# Side-chain changes in a minibinder against RhaS

The starting design is a 91-residue minibinder modelled against the HTH-type transcriptional activator RhaS from Pirellulaceae. Every structure and binding outcome described here is computed, and none is measured.

Target sequence: MASHDTDRRSAPVPESMSASGLWVFESRHDEAFFMHVTEHRFPKLLYLREGRGQIAADWPPGVPDASHCVSGDCVLVPAGMPHRVVDDPRHPISLYGLALDPQKLAPCAELDAMLPVGKLSQQRVSLLNIEGRLRRLLYLVSQKSPATTLSSLAGAMEIFAQLALAAGASADSSAASPQATEPTLRRDAIDEYLTWLDSNFFEPLCVDDAAQACSMSRRKFTNDFREKTGTTWLVYLNRRRIEHAKQLLRDSEAKVTSIAFQSGFEELSTFYRTFKRATGLKPLDYRSRYSP

Starting design: MVKIEILAFPLTDSEREKLESSPLFPEFSDDEDVDLVATVEDAESLKNFFNVLLDIMSSSRFSSLRLRISLDGEDDEELREVISDFRSSFL

This is the structural model for those sequences.
Amino acid sequence: MASHDTDRRSAPVPESMSASGLWVFESRHDEAFFMHVTEHRFPKLLYLREGRGQIAADWPPGVPDASHCVSGDCVLVPAGMPHRVVDDPRHPISLYGLALDPQKLAPCAELDAMLPVGKLSQQRVSLLNIEGRLRRLLYLVSQKSPATTLSSLAGAMEIFAQLALAAGASADSSAASPQATEPTLRRDAIDEYLTWLDSNFFEPLCVDDAAQACSMSRRKFTNDFREKTGTTWLVYLNRRRIEHAKQLLRDSEAKVTSIAFQSGFEELSTFYRTFKRATGLKPLDYRSRYSP
Amino acid sequence: MVKIEILAFPLTDSEREKLESSPLFPEFSDDEDVDLVATVEDAESLKNFFNVLLDIMSSSRFSSLRLRISLDGEDDEELREVISDFRSSFL
């Protein structure tokens, strides 16, 4: 046992990394993986793609600790918490990470205090599509253009915002009243999904994942979704995407193709057809009519 | 011996130029998951290479770097310390 060696390492984060305020990474470990205890002045989200192990730390009582993590698990390590990643050598970890310095990107120091602590629930990880969002961030950040940089900032902030909103609904008021007026206790899985979808429509989504997030077969999900909303999942999704595209057309000079992509459409022909059906106008005609 | 494999997708021209201009002169890989490979045998060279990687991660408001680090000969305590210090920067 090298107790003093594992506890003494609190290497400072290089100032250049924290100066950006945001960074995303992937780390693939081998069987001999080792690291010392570290701590940072910023929170981190760690998503285990493969392998198993733990994020070793003195997790607070009542927090879902990360003493046993497997592929698909996601852990939030708060600012200032000494920790280290410990792999099962027979199943080395591969992970994505996202770090945010709230003082660089959010002037309110309370942002990191609003984030959940420890291992996130599997339903939240699935509904937020953490893996897909992190993969997209890794791609967008590597493009290094002003537009993809802005999209990356928005995407990363949205992950943390969604985590903060979810923590506020259940954990932020845990000391005061877990039962304080939150209607999600009374809502079915479709209602929870719809709330999430209204804030996540721009992601690459598929109906099979939506059904799985609701613990339903595809057939049951399709039926229940239409009963609840009056439309199919795809029609609902595209309607929300079109509302976002309308906002971007009014409020920016962005190219129509960029707007289609930013709204979540993967095929331009689908965007033009759906936009015309919803508004009666081609996108550029809509811009001409409604832009200030 | 430490093997560092860059897994970034895609690696930008700027990131490639920084890696190619480093004193270690990494090799390009034909593995579909790995773009570059650097092999480093001493701690000073490894520290310098990690400093290049950290500079890449901080070269704009956002950075990404996807990597795998392998240590051959686990008895080299100095190399293990350098690897651990680097991992402490982000894990």

The binder's third strand pairs through backbone hydrogen bonds with the target strand carrying V24, E26 and R28. Just before it, binder F62 lies among target L22, V141, T149 and S152. The binder's third helix runs past target F33, F34 and H36, and the chain ends with F90 against target W23 and F25, and L91 against target F25, F33, M35 and L95.

## 1. F90L

In the predictions, F90L appears to compromise binding severely. In the third helix, F90 rests on target W23 and F25, whereas the leucine variant cannot be placed reliably on the target. Leucine is hydrophobic but smaller and not flat, which suggests that this aromatic patch needs a ring.

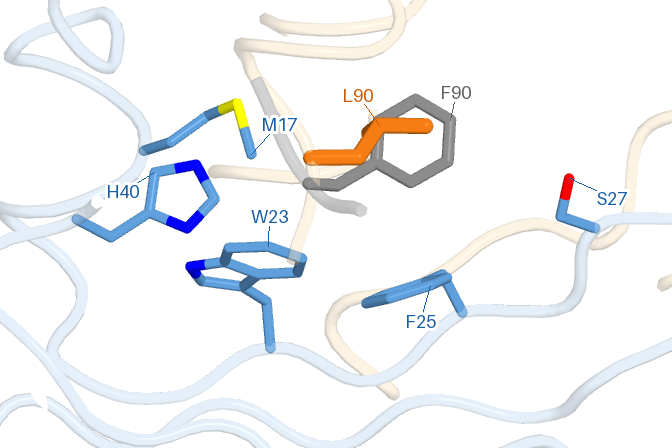
F90L laid onto the earlier pose, with the old side chain in gray, the new one in orange and target residues, including W23 and F25, in blue. Here and below, any dashes link polar atoms that lie close in one sampled model; some don't hold up in repeat predictions, and the text doesn't count them.

## 2. S58T and R87Y

The mutant carrying S58T and R87Y shows enhanced predicted binding and becomes the incumbent. In the second helix, T58 settles against target S16, which serine only grazes. In the third, Y87 gives up arginine's hydrogen bond to the target F34 backbone but keeps F33 and adds H29, plausible partners for an aromatic ring. Neither change can be credited alone.

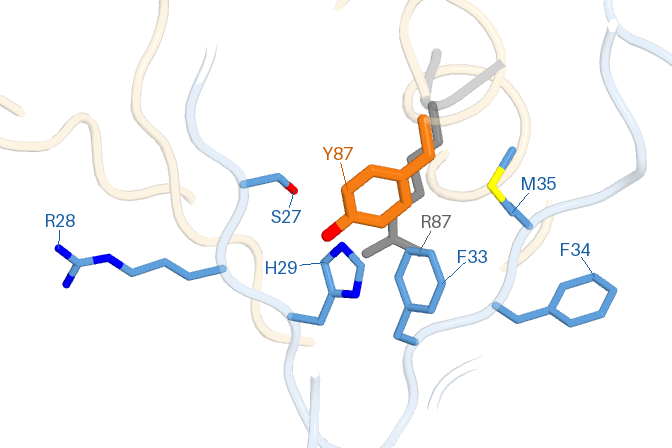
R87Y near target H29, F33 and F34.

## 3. F9T, S88T and L91E

With F9T, S88T and L91E, predicted affinity stays near that of the incumbent, which is kept. Binder loop residue 9 loses its packing against target L138, Y139 and S142, while T88 adds contacts with target H36. At the binder's terminus, E91 exchanges target V85 and L95 for hydrogen bonds to S27 and H29. Polar gains may offset hydrophobic losses.

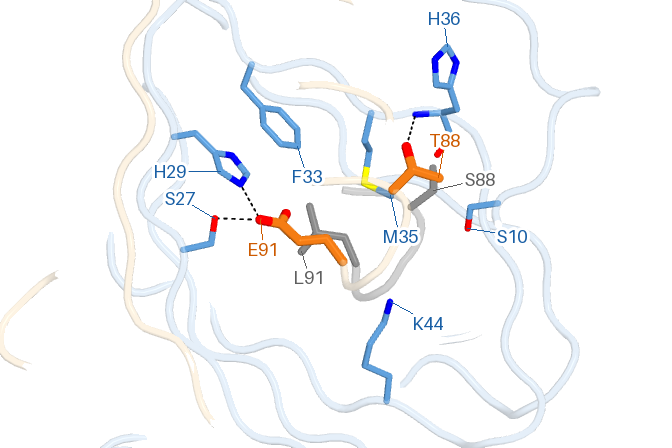
L91E and S88T near target S27, H29, F33 and H36.

## 4. S64N

As modelled, S64N appears neutral and is not carried forward. This third-strand residue keeps its contact with target V141 and loses V24, while binder R61 gains a backbone hydrogen bond to target S18. Either small polar side chain seems acceptable.

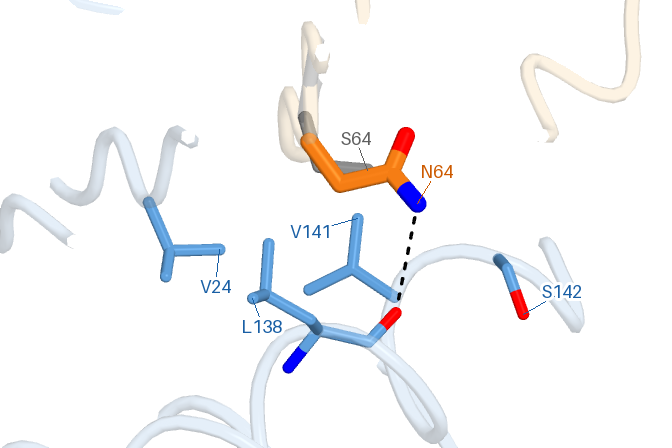
S64N beside target V24 and V141.

## 5. F62Q

In the F62Q mutant, predicted binding is preserved, and the incumbent stands. The loop phenylalanine contacts target S20, L22, V141 and S152, whereas glutamine only brushes S18 and K144. Losing this packing would ordinarily be costly, and the contacts do not explain the tolerance.

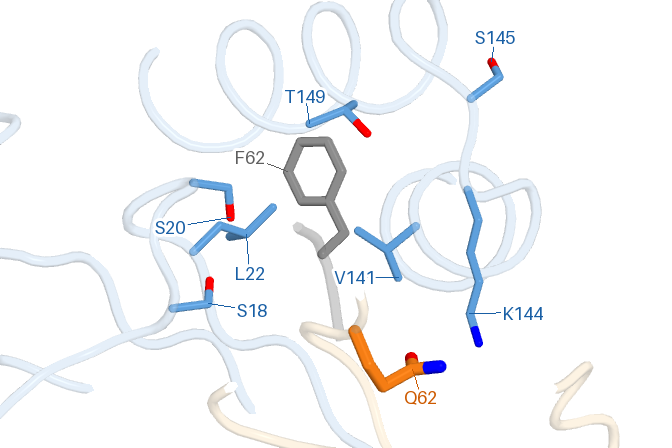
F62Q among target S18, L22, V141 and K144.

## 6. S63G

With S63G, predicted affinity improves over the incumbent, and the change is adopted. At the start of the third strand, serine's hydrogen bond to target W23 gives way to backbone pairing with L22 and V24. Binder T58 also gains target M17, and binder F62 gains target W23. Glycine permits a wider range of backbone angles, which probably lets the strands pair more fully.

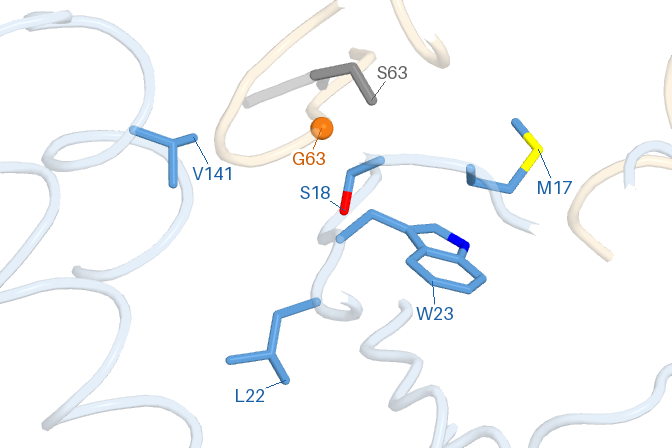
S63G near target M17, L22 and W23.

## 7. S60R

By computation, S60R appears to make little difference to binding and is set aside. The loop serine shares a backbone hydrogen bond with target A19; arginine loses it and brings a positive charge near target K144. Both effects look unfavorable, so the contacts leave this outcome unexplained.

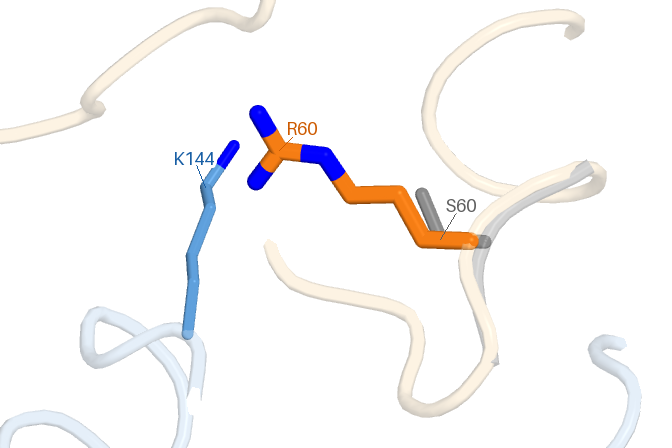
S60R beside target K144.

## 8. R66K and D85P

The mutant combining R66K and D85P shows greatly diminished predicted binding and is dropped. In the incumbent, strand residue R66 forms a salt bridge with target E26 and touches L138, while helix residue D85 pairs with target R8. The variant has no dependable bound arrangement. Lysine keeps its charge, whereas proline removes one and tends to break helices, making D85P the likelier cause, although the trial does not separate them.

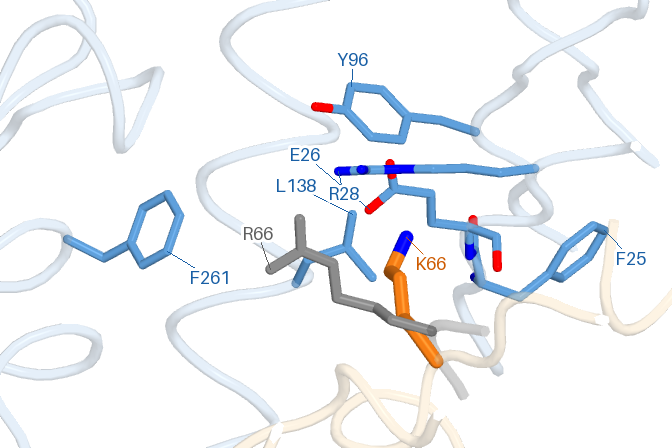
R66K laid onto the earlier pose, near target E26, R28 and L138.

## 9. R61E

With R61E, computed affinity rises, and the variant becomes the incumbent. This loop residue keeps its backbone bonds to target S20 and adds one to S18. Binder G63 also reaches target S18, while binder T58 loses target M17. The new bonds come from the binder's main chain, so the benefit may lie in loop positioning, with no new salt bridge involved.

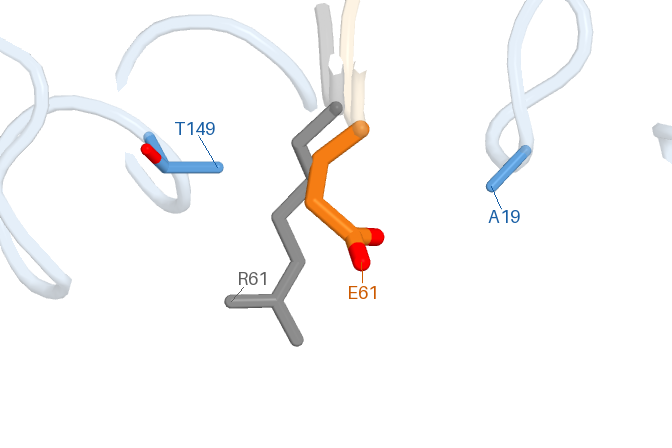
R61E near target A19 and T149.

## 10. F90I

In the models, F90I appears to weaken binding, so phenylalanine stays. Isoleucine retains target W23 but loses F25. Both aliphatic replacements tried here fare worse, supporting the inference that a broad aromatic face matters beyond hydrophobicity alone.

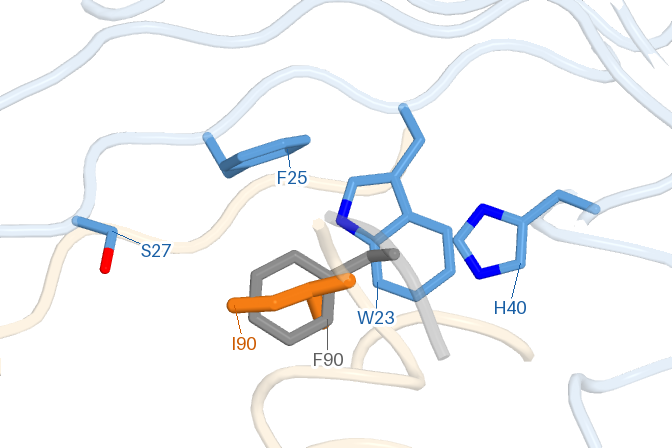
F90I beside target W23 and F25.

## 11. F9M

The F9M mutant binds about as well in prediction, leaving the incumbent in place. Phenylalanine lies against target Y139, and methionine contacts S142 instead. One modest loop contact seems to substitute for another.

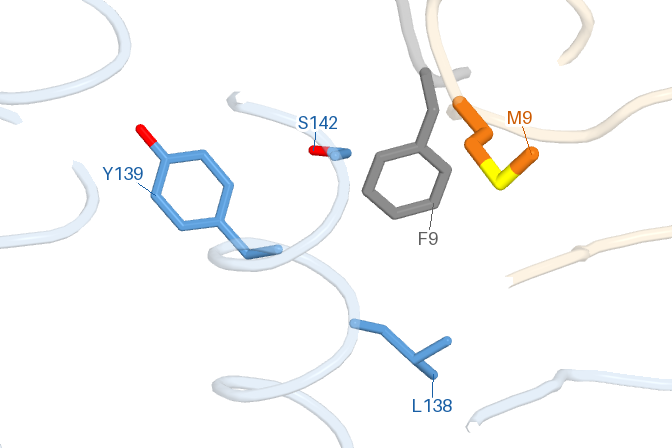
F9M near target L138, Y139 and S142.

## 12. P10N

With P10N, expected affinity is retained, and the change is not adopted. The loop proline only skims target S142; asparagine adds equally marginal approaches to Q143, K144 and K255, while binder F9 loses target Y139. This loop appears peripheral to the interface.

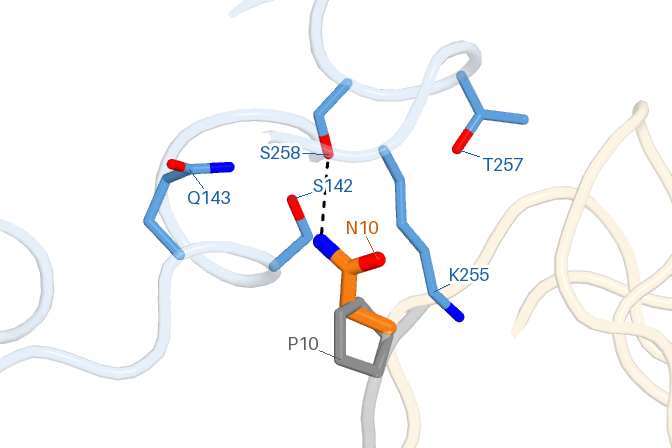
P10N near target S142, Q143 and K255.

## 13. T58Q, L67F and S88A

In the predictions, T58Q, L67F and S88A together appear to boost binding, and all are carried forward. Where threonine makes only glancing contact, the longer Q58 hydrogen-bonds to the target S16 backbone, lies against M17 and pairs its main chain with A19. Binder L54 and M57 also close onto target M17. Binder F67 keeps the strand pairing and adds packing against target E26 and S27, while binder A88 trades a backbone bond to target T38 for packing there. Closer seating of the second helix may contribute, but no change is isolated.

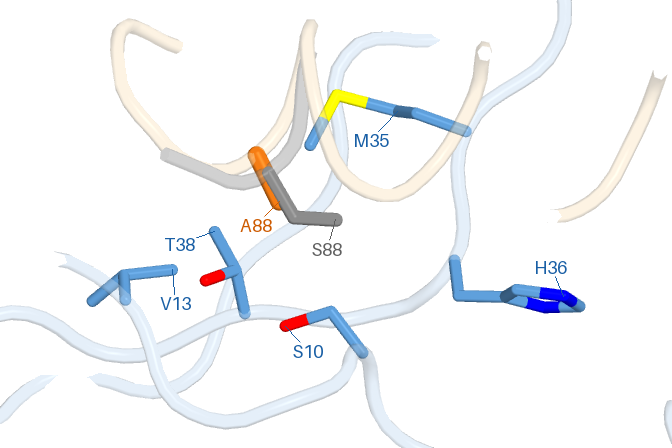
S88A near target M35, H36 and T38.

## 14. L65M and R66A

The mutant with L65M and R66A shows diminished predicted binding and is discarded. In the third strand, M65 keeps its backbone pairing with target E26 but loses V24. Binder A66 still touches target E26, without arginine's salt bridge or its reach to target L138. Either change could account for the decline.

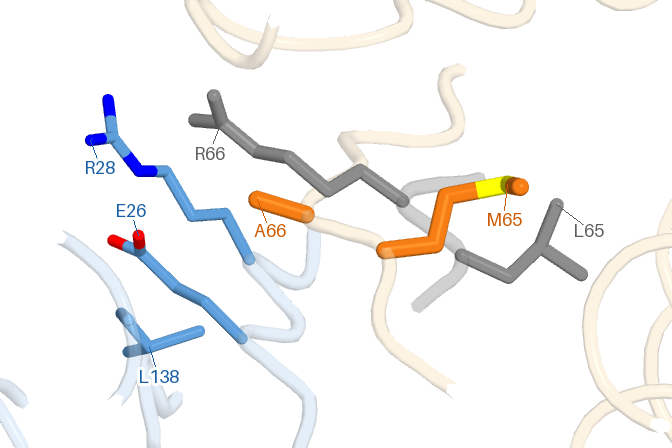
L65M and R66A near target E26, R28 and L138.

## The final design

The best design comes from trial 13 and is predicted to bind far better than the start, with a confidently modelled interface. Relative to the start, it carries S58Q, R61E, S63G, L67F, R87Y and S88A.

Final design: MVKIEILAFPLTDSEREKLESSPLFPEFSDDEDVDLVATVEDAESLKNFFNVLLDIMQSSEFGSLRFRISLDGEDDEELREVISDFYASFL

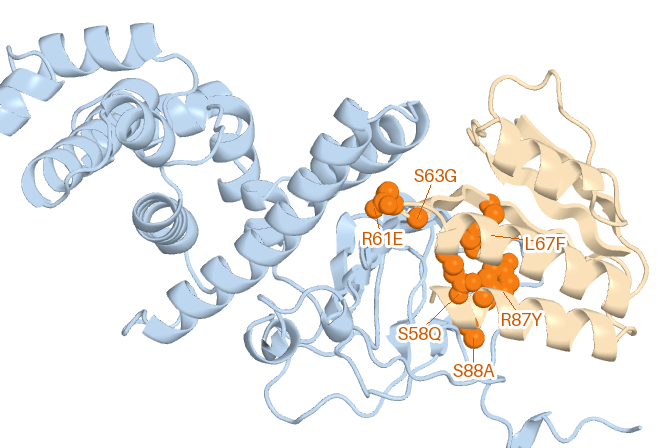
The final complex, with the target in pale blue, the binder in pale orange and side chains that differ from the start as orange spheres.

## What the target wants from a binder

The predictions favor extended backbone pairing, with binder residues 60 to 67 following target A19 to R28. Glycine at binder position 63 and glutamate at 61 each help as single changes, apparently through the main chain. The clearest side-chain preference is for phenylalanine at binder position 90, against target F25.

Other preferences rest on combined changes: glutamine at binder position 58 beside target M17, arginine at 66 opposite target E26, aromatic rings at binder positions 67 and 87, and alanine at 88. Binder positions 9, 10, 60, 62, 64 and 91 tolerate the replacements tried, although F62 and L91 pack extensively. The predictions argue against leucine or isoleucine at 90 and, less certainly, against proline within the third helix or the loss of the R66 salt bridge.